The target is heat shock protein 15, with this sequence: MSEQVRLDKWLWAARFFKTRGMAQKAIDGGKVHYNGARTKVSKIVEPGALLALPQGWDRVEVEIIDVSDKRRGASEAQALYRETPASIERRTREAEIRRMDKSMQPPKGRPDRRARRDIQNFQRHQHDDS

The starting binder is a nanobody, numbered sequentially along its chain: QVQLVESGGGLVQAGGSLRLSCTASGRTSLISIIAWFRQAPGKERDRVSAITWSGGIPWYHDSVKGRFTISRDNAKNTVYLQMNSLKPEDTAVYYCAALLFGDMDDESNFDYWGQGTQVTVSS

Computed backbone of the complex, before any changes:
Amino acid sequence: MSEQVRLDKWLWAARFFKTRGMAQKAIDGGKVHYNGARTKVSKIVEPGALLALPQGWDRVEVEIIDVSDKRRGASEAQALYRETPASIERRTREAEIRRMDKSMQPPKGRPDRRARRDIQNFQRHQHDDS
Amino acid sequence: QVQLVESGGGLVQAGGSLRLSCTASGRTSLISIIAWFRQAPGKERDRVSAITWSGGIPWYHDSVKGRFTISRDNAKNTVYLQMNSLKPEDTAVYYCAALLFGDMDDESNFDYWGQGTQVTVSS
Repeated sequence: MSEQVRLDKWLWAARFFKTRGMAQKAIDGGKVHYNGARTKVSKIVEPGALLALPQGWDRVEVEIIDVSDKRRGASEAQALYRETPASIERRTREAEIRRMDKSMQPPKGRPDRRARRDIQNFQRHQHDDS
Repeated sequence: QVQLVESGGGLVQAGGSLRLSCTASGRTSLISIIAWFRQAPGKERDRVSAITWSGGIPWYHDSVKGRFTISRDNAKNTVYLQMNSLKPEDTAVYYCAALLFGDMDDESNFDYWGQGTQVTVSS
């Protein structure tokens, strides 16, 4: 039957965080969304669920493919999830915007994150700050 | 861009049932979540149900759990809301909306909305 793995351990096993403690802090801080909503460290992960979380300067969205509580090598960890097409397109567009902004204007004070272009500069920065 | 078209609203007696449909077209592969919202006269708009586009994982507001069922048909790019045991307090305009990315608890993250369909439940 399905393995029961807590979200904090799964995030560590999938190598999104170097330690379980870092995963726990991100979840408790509201930076990790499970199926679109804030969640708890004790959430039991399910195949097919969506996760959104910070990765460096970006927020990424992945679908959980497989459940594991074992932290293995990078290729095994990457097999546990798949980044969604929406996440890939958004990251690519934001990277392009950052490149164009640098080449044409001084930095705008935009922090790293966010899903939308029409957000005012600082109204939503708490969600994107990483 | 994504376009959403709702159907299935109407007038029904308390205890009755309706099925709402939300058909998506355009760049539908970019959809992360489809949600149903409702707004009654003089009330704030509330999210009543949602479903992940890829995995089909449902979410329900407590006020509709056990009575409403959300589902999707990938072949038709359509999300359904089956509403059973309807009550007068379910009377509202129902909207489907698409979230491409972000926190679904923040309504402003839903970039694409249908036109709305009226559901009226008489006593």

Every structure and binding outcome here comes from a prediction, and none is measured.

We begin by changing the binder's serine 29 to asparagine, in the CDR1 loop, where Ser29 only grazes the target's Pro85. The resulting complex is predicted to be tighter than with the starting design. Asn29 makes the same faint contact, so the contacts don't explain the gain. This variant becomes the parent sequence, the best design so far, on which further mutations are made.

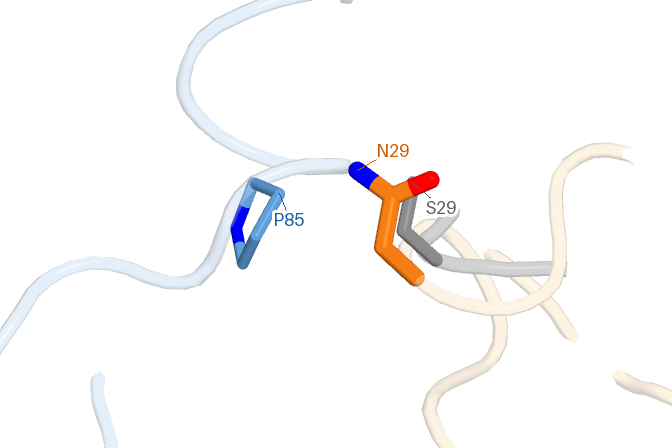
Serine 29 to asparagine beside the target's Pro85, with the old side chain in gray, the new one in orange and target residues in blue. These views use one predicted model apiece and draw its polar contacts as dashes; the text goes by what most predictions agree on, which may be fewer bonds.

Next come two mutations together, leucine 30 to serine in CDR1 and leucine 100 to methionine in CDR3. Leu30 rests against the target's Pro85, Ala86 and Glu89, all in a helix, while Leu100 brushes its Glu61 and Ala86. Were the binder to take on both, the expected result would be a large loss of binding. No reliable arrangement of the complex emerges. A small, polar serine may give up the packing that leucine supplies, but we can't separate the two mutations. Neither is kept.

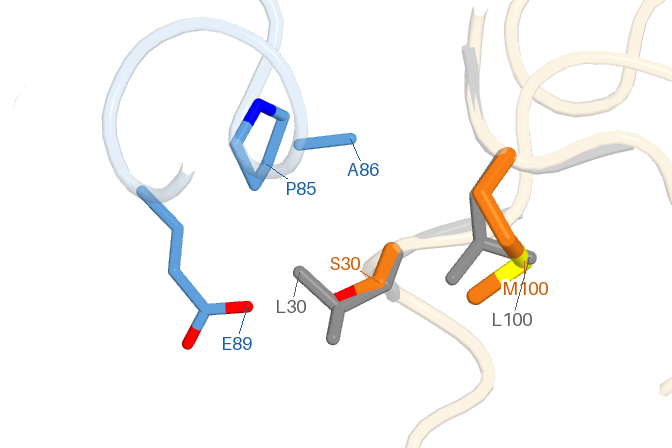
Leucine 30 to serine and leucine 100 to methionine, laid onto the parent's pose near the target's Pro85, Ala86 and Glu89.

In CDR2, consider glycine 55 to aspartate. Gly55 lies just within reach of the target's Gly48 and Glu63. Here's the takeaway: predicted binding deteriorates sharply. The variant can't be placed on the target with confidence. Aspartate adds bulk where there was no side chain, along with a negative charge near Glu63, and either could be responsible. Gly55 stays.

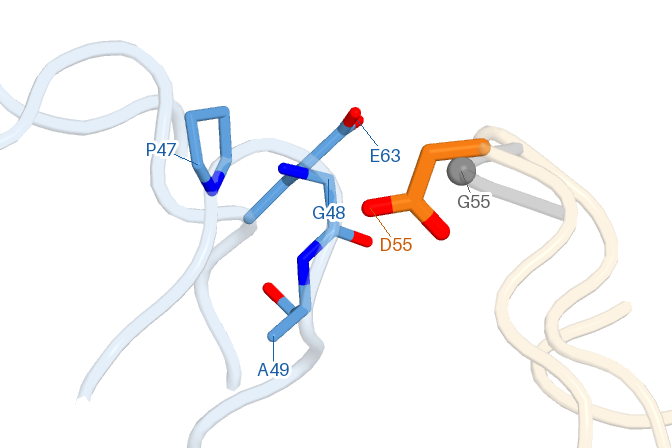
Glycine 55 to aspartate, overlaid on the parent's pose with the target's Pro47, Gly48, Ala49 and Glu63.

Along the same loop, we change isoleucine 57 to alanine. Ile57 lies against the target's Glu46, Gly48 and Ala49, where a loop runs into a strand. The alanine variant is predicted to bind far worse than the parent sequence, and its position on the target is uncertain. Alanine's lone methyl group probably can't cover the surface that isoleucine does, so we keep Ile57.

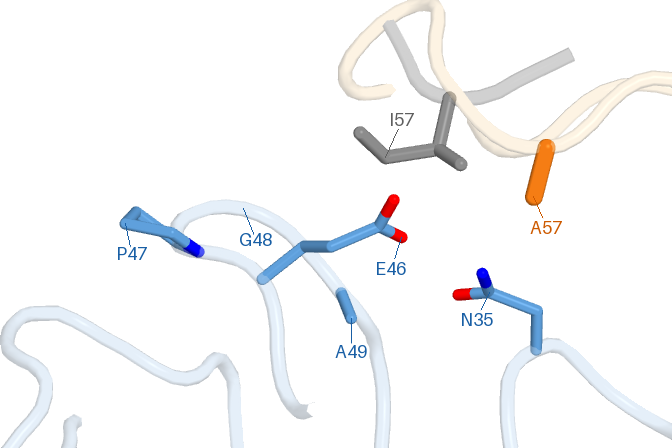
Isoleucine 57 to alanine, with the target's Asn35, Glu46, Pro47, Gly48 and Ala49.

Now take methionine 104 to isoleucine, in CDR3. Met104 sits against the target's Gly36, and their backbones share a hydrogen bond. The mutation yields a binder expected to grip the target more firmly than the parent sequence does. Ile104 preserves both interactions and also packs against the target's Ala37. Its compact, branched side chain may fit this loop more snugly than flexible methionine. We carry Ile104 forward alongside Asn29.

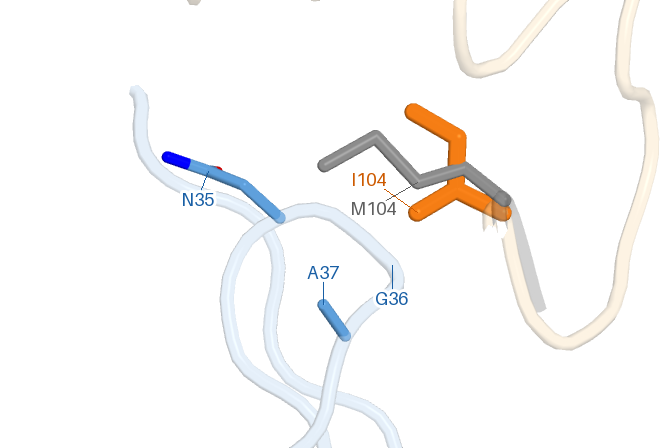
Methionine 104 to isoleucine, next to the target's Asn35, Gly36 and Ala37.

The next variant pairs arginine 27 to lysine in CDR1 with threonine 52 to isoleucine in CDR2. Arg27 forms a salt bridge with the target's Glu89, and Thr52 nestles against its Asn35 and Leu50. The modelled interaction suffers badly, leaving no trustworthy picture of the new contacts. Lysine keeps the charge but has a shorter reach, while isoleucine replaces a hydroxyl with a larger, nonpolar group. Either might disturb the fit, and the parent sequence takes neither.

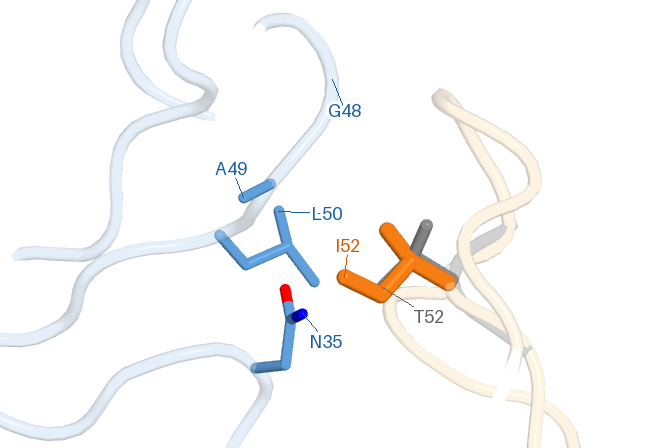
Threonine 52 to isoleucine, superimposed on the parent's pose among the target's Asn35, Gly48, Ala49 and Leu50.

What about serine 54 to aspartate? In CDR2, Ser54 makes a hydrogen bond to Glu63, on a strand of the target. The complex bearing this mutation is predicted to be much looser than the parent's, and it has no dependable geometry. The likely reason is that serine can donate a hydrogen bond to glutamate, whereas a charged aspartate can't, and repels it too. We set this variant aside.

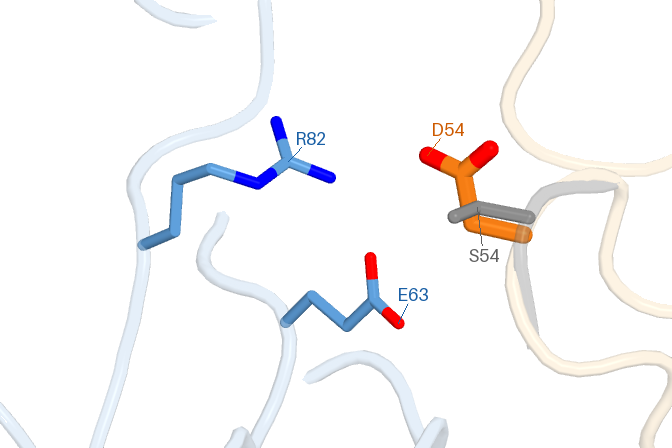
Serine 54 to aspartate, placed in the parent's pose near the target's Glu63 and Arg82.

Back in CDR3, we change glycine 102 to phenylalanine. Gly102 has only a glancing contact with the target's Gly36. Were the binder to adopt this mutation, we would expect a steep drop in binding. The prediction settles on no convincing complex. There may be no room for an aromatic ring, or the loop may need a backbone shape that glycine adopts more easily. Gly102 remains.

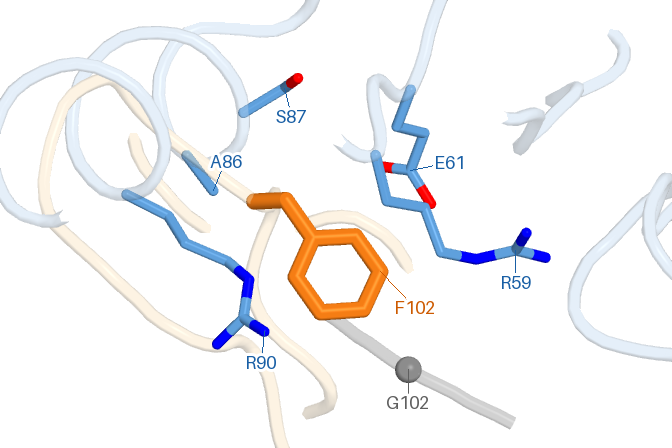
Glycine 102 to phenylalanine, laid onto the parent's pose with the target's Arg59, Glu61, Ala86, Ser87 and Arg90.

Now we combine serine 54 to asparagine with leucine 100 to phenylalanine. Recall that Ser54 hydrogen-bonds to the target's Glu63, and Leu100 skims its Glu61 and Ala86. The takeaway for this pair is that predicted binding improves. Asn54 keeps the hydrogen bond and also packs against Glu63. Phe100 still only skims the same residues, and the binder's Leu30 loses its packing against the target's Ala86. Asparagine is about the size of aspartate but is a neutral donor, which plausibly suits Glu63, though we can't credit either mutation alone. Both enter the parent sequence.

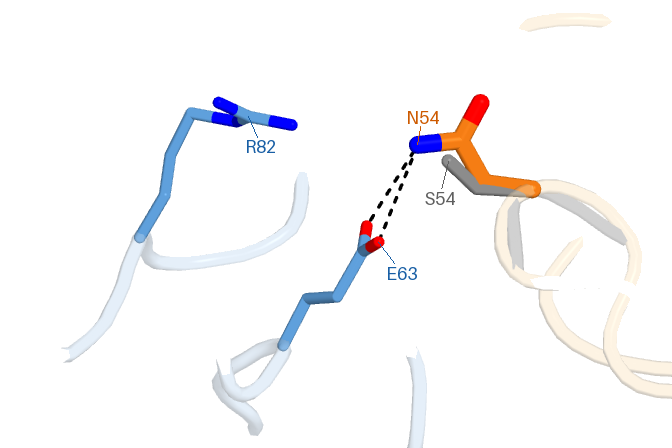
Serine 54 to asparagine, beside the target's Glu63 and Arg82.

Turn to serine 32 to lysine, in CDR1. Ser32 forms a hydrogen bond with Glu61, on the same target strand as Glu63. The lysine variant is computed to bind much worse than the parent sequence, with no clear placement on the target. A positive charge near glutamate looks attractive on paper, but lysine may simply be too long for the space serine occupies. We keep Ser32.

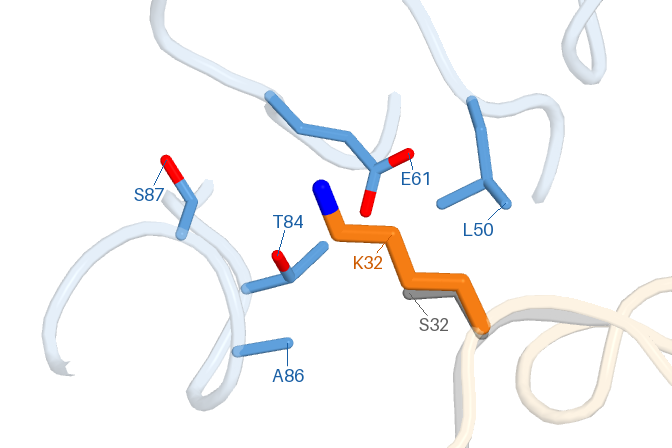
Serine 32 to lysine, overlaid on the parent's pose with the target's Leu50, Glu61, Thr84, Ala86 and Ser87.

Next is isoleucine 104 to tyrosine. Ile104 covers the target's Gly36 and Ala37 and holds the backbone hydrogen bond to Gly36. This gives a binder predicted to grip far less firmly than the parent sequence. Its contacts can't be read with any confidence. Tyrosine has the same backbone groups to offer, so the trouble probably lies in its large ring, which could push the two backbones apart. Ile104 stays.

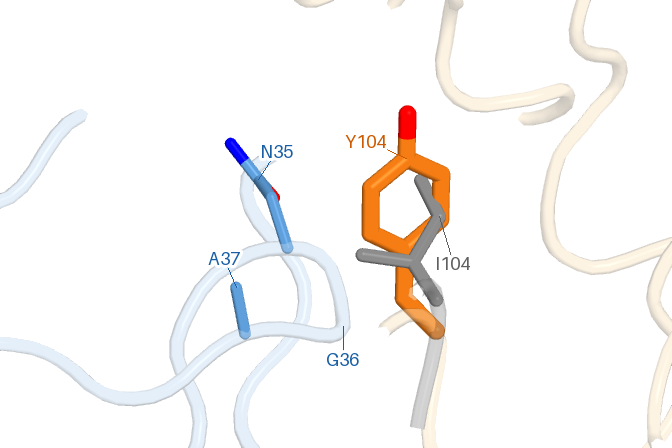
Isoleucine 104 to tyrosine, set in the parent's pose by the target's Asn35, Gly36 and Ala37.

Consider leucine 30 to valine together with isoleucine 57 to leucine. Leu30 now leans on the target's Pro85 and Glu89, and Ile57 on its Glu46, Gly48 and Ala49. The predicted interaction suffers greatly. Leu57 meets the same residues as before, but Val30 no longer reaches Pro85 and only brushes the target's Ala86 and Glu89. That suggests valine is too short to pack against the helix, although the altered shape at binder position 57 may matter too. Both mutations are dropped.

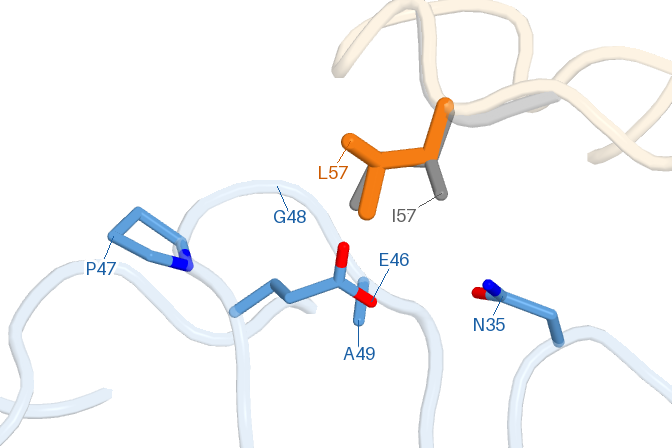
Isoleucine 57 to leucine, with the target's Asn35, Glu46, Pro47, Gly48 and Ala49.

We return to CDR1 for serine 32 to aspartate, replacing the hydrogen-bond partner of the target's Glu61. This complex is expected to be far looser than the parent's, and no credible binding orientation appears. Repulsion from Glu61 could contribute. Since lysine also fares badly, though, the common problem may be the loss of a small, neutral side chain. The parent sequence is unchanged.

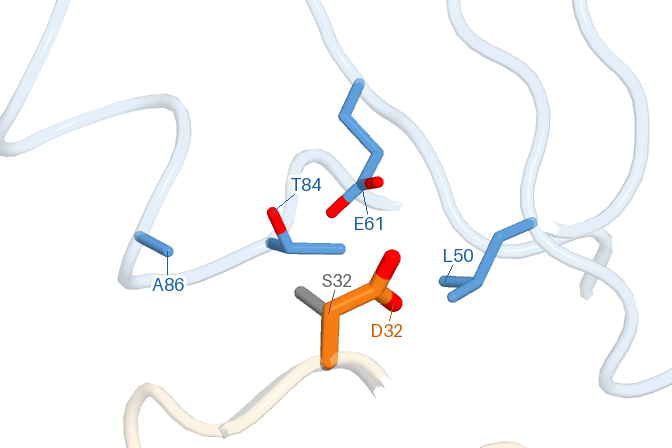
Serine 32 to aspartate, superimposed on the parent's pose with the target's Leu50, Glu61, Thr84 and Ala86.

In CDR3, we change aspartate 103 to histidine. Asp103 rests against His33, in a loop of the target. Were the binder to carry this mutation, the predicted result would be a major loss of binding. Yet His103 still contacts His33, adds packing against the target's Ala37, and hydrogen-bonds to the backbone of its Gly36. These contacts don't account for the loss, a reminder that touching more of the target needn't make a better design. We retain Asp103.

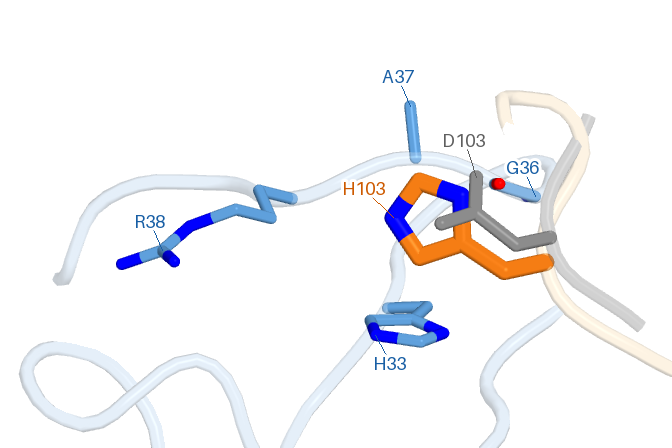
Aspartate 103 to histidine, near the target's His33, Gly36, Ala37 and Arg38.

Now take serine 32 to arginine, again at the CDR1 residue that hydrogen-bonds to the target's Glu61. The takeaway is that computed binding deteriorates severely. The binder finds no well-defined position on the target. Arginine often pairs well with glutamate, but here it fares like lysine and aspartate, suggesting a close-fitting site that disfavors larger, charged residues of either sign. Ser32 stays.

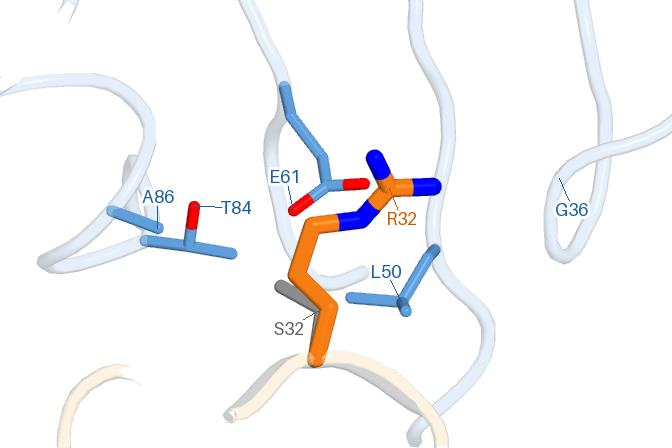
Serine 32 to arginine, laid onto the parent's pose with the target's Gly36, Leu50, Glu61, Thr84 and Ala86.

The best design overall therefore carries serine 29 to asparagine, serine 54 to asparagine, leucine 100 to phenylalanine and methionine 104 to isoleucine. It is predicted to bind far better than the starting nanobody, and its interface is modelled with confidence.

Here is its sequence: QVQLVESGGGLVQAGGSLRLSCTASGRTNLISIIAWFRQAPGKERDRVSAITWNGGIPWYHDSVKGRFTISRDNAKNTVYLQMNSLKPEDTAVYYCAALFFGDIDDESNFDYWGQGTQVTVSS

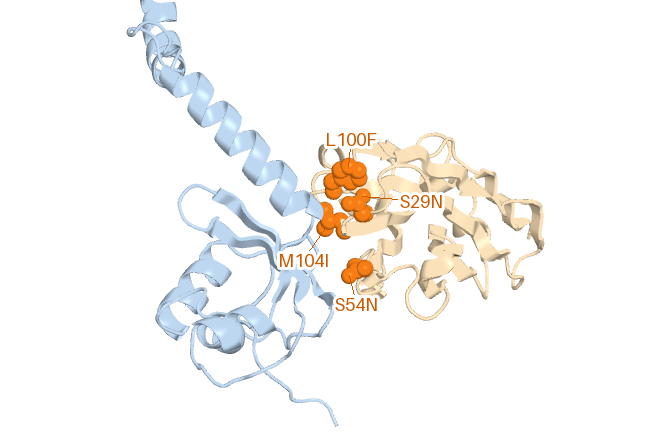
The whole final complex, with the target in pale blue, the binder in pale orange and the side chains that differ from the start as orange spheres.

So what does this target want from a binder? Along its acidic strand, the predictions favor small, neutral hydrogen-bond donors, with the binder's Ser32 facing Glu61 and its Asn54 facing Glu63. They also favor aliphatic side chains of the right reach: the binder's Leu30 on the target's Pro85 and Glu89, Ile57 over the target's Glu46, Gly48 and Ala49, and Ile104 against the target's Gly36 and Ala37, with its backbone hydrogen bond intact.

The rest of the modelled interface includes the binder's positively charged Arg27 paired with the target's Glu89, Ile33 and Thr52 around the target's Leu50, and Asp103 against the target's His33. The binder's aromatic Phe101 lies against the target's Arg59, Glu61, Ser87 and Arg90, though neither it nor Ile33 is tested by mutation. The binder's Asn29 and Phe100 belong to the favored design despite making little contact.

The predictions argue against a charged residue at binder position 32, aspartate at 54 or 55, histidine at 103, and bulky rings at 102 or 104. They also disfavor trimming the side chain at 57, and probably at 30. On this surface, they favor a close fit of size and shape over added charge or sheer bulk.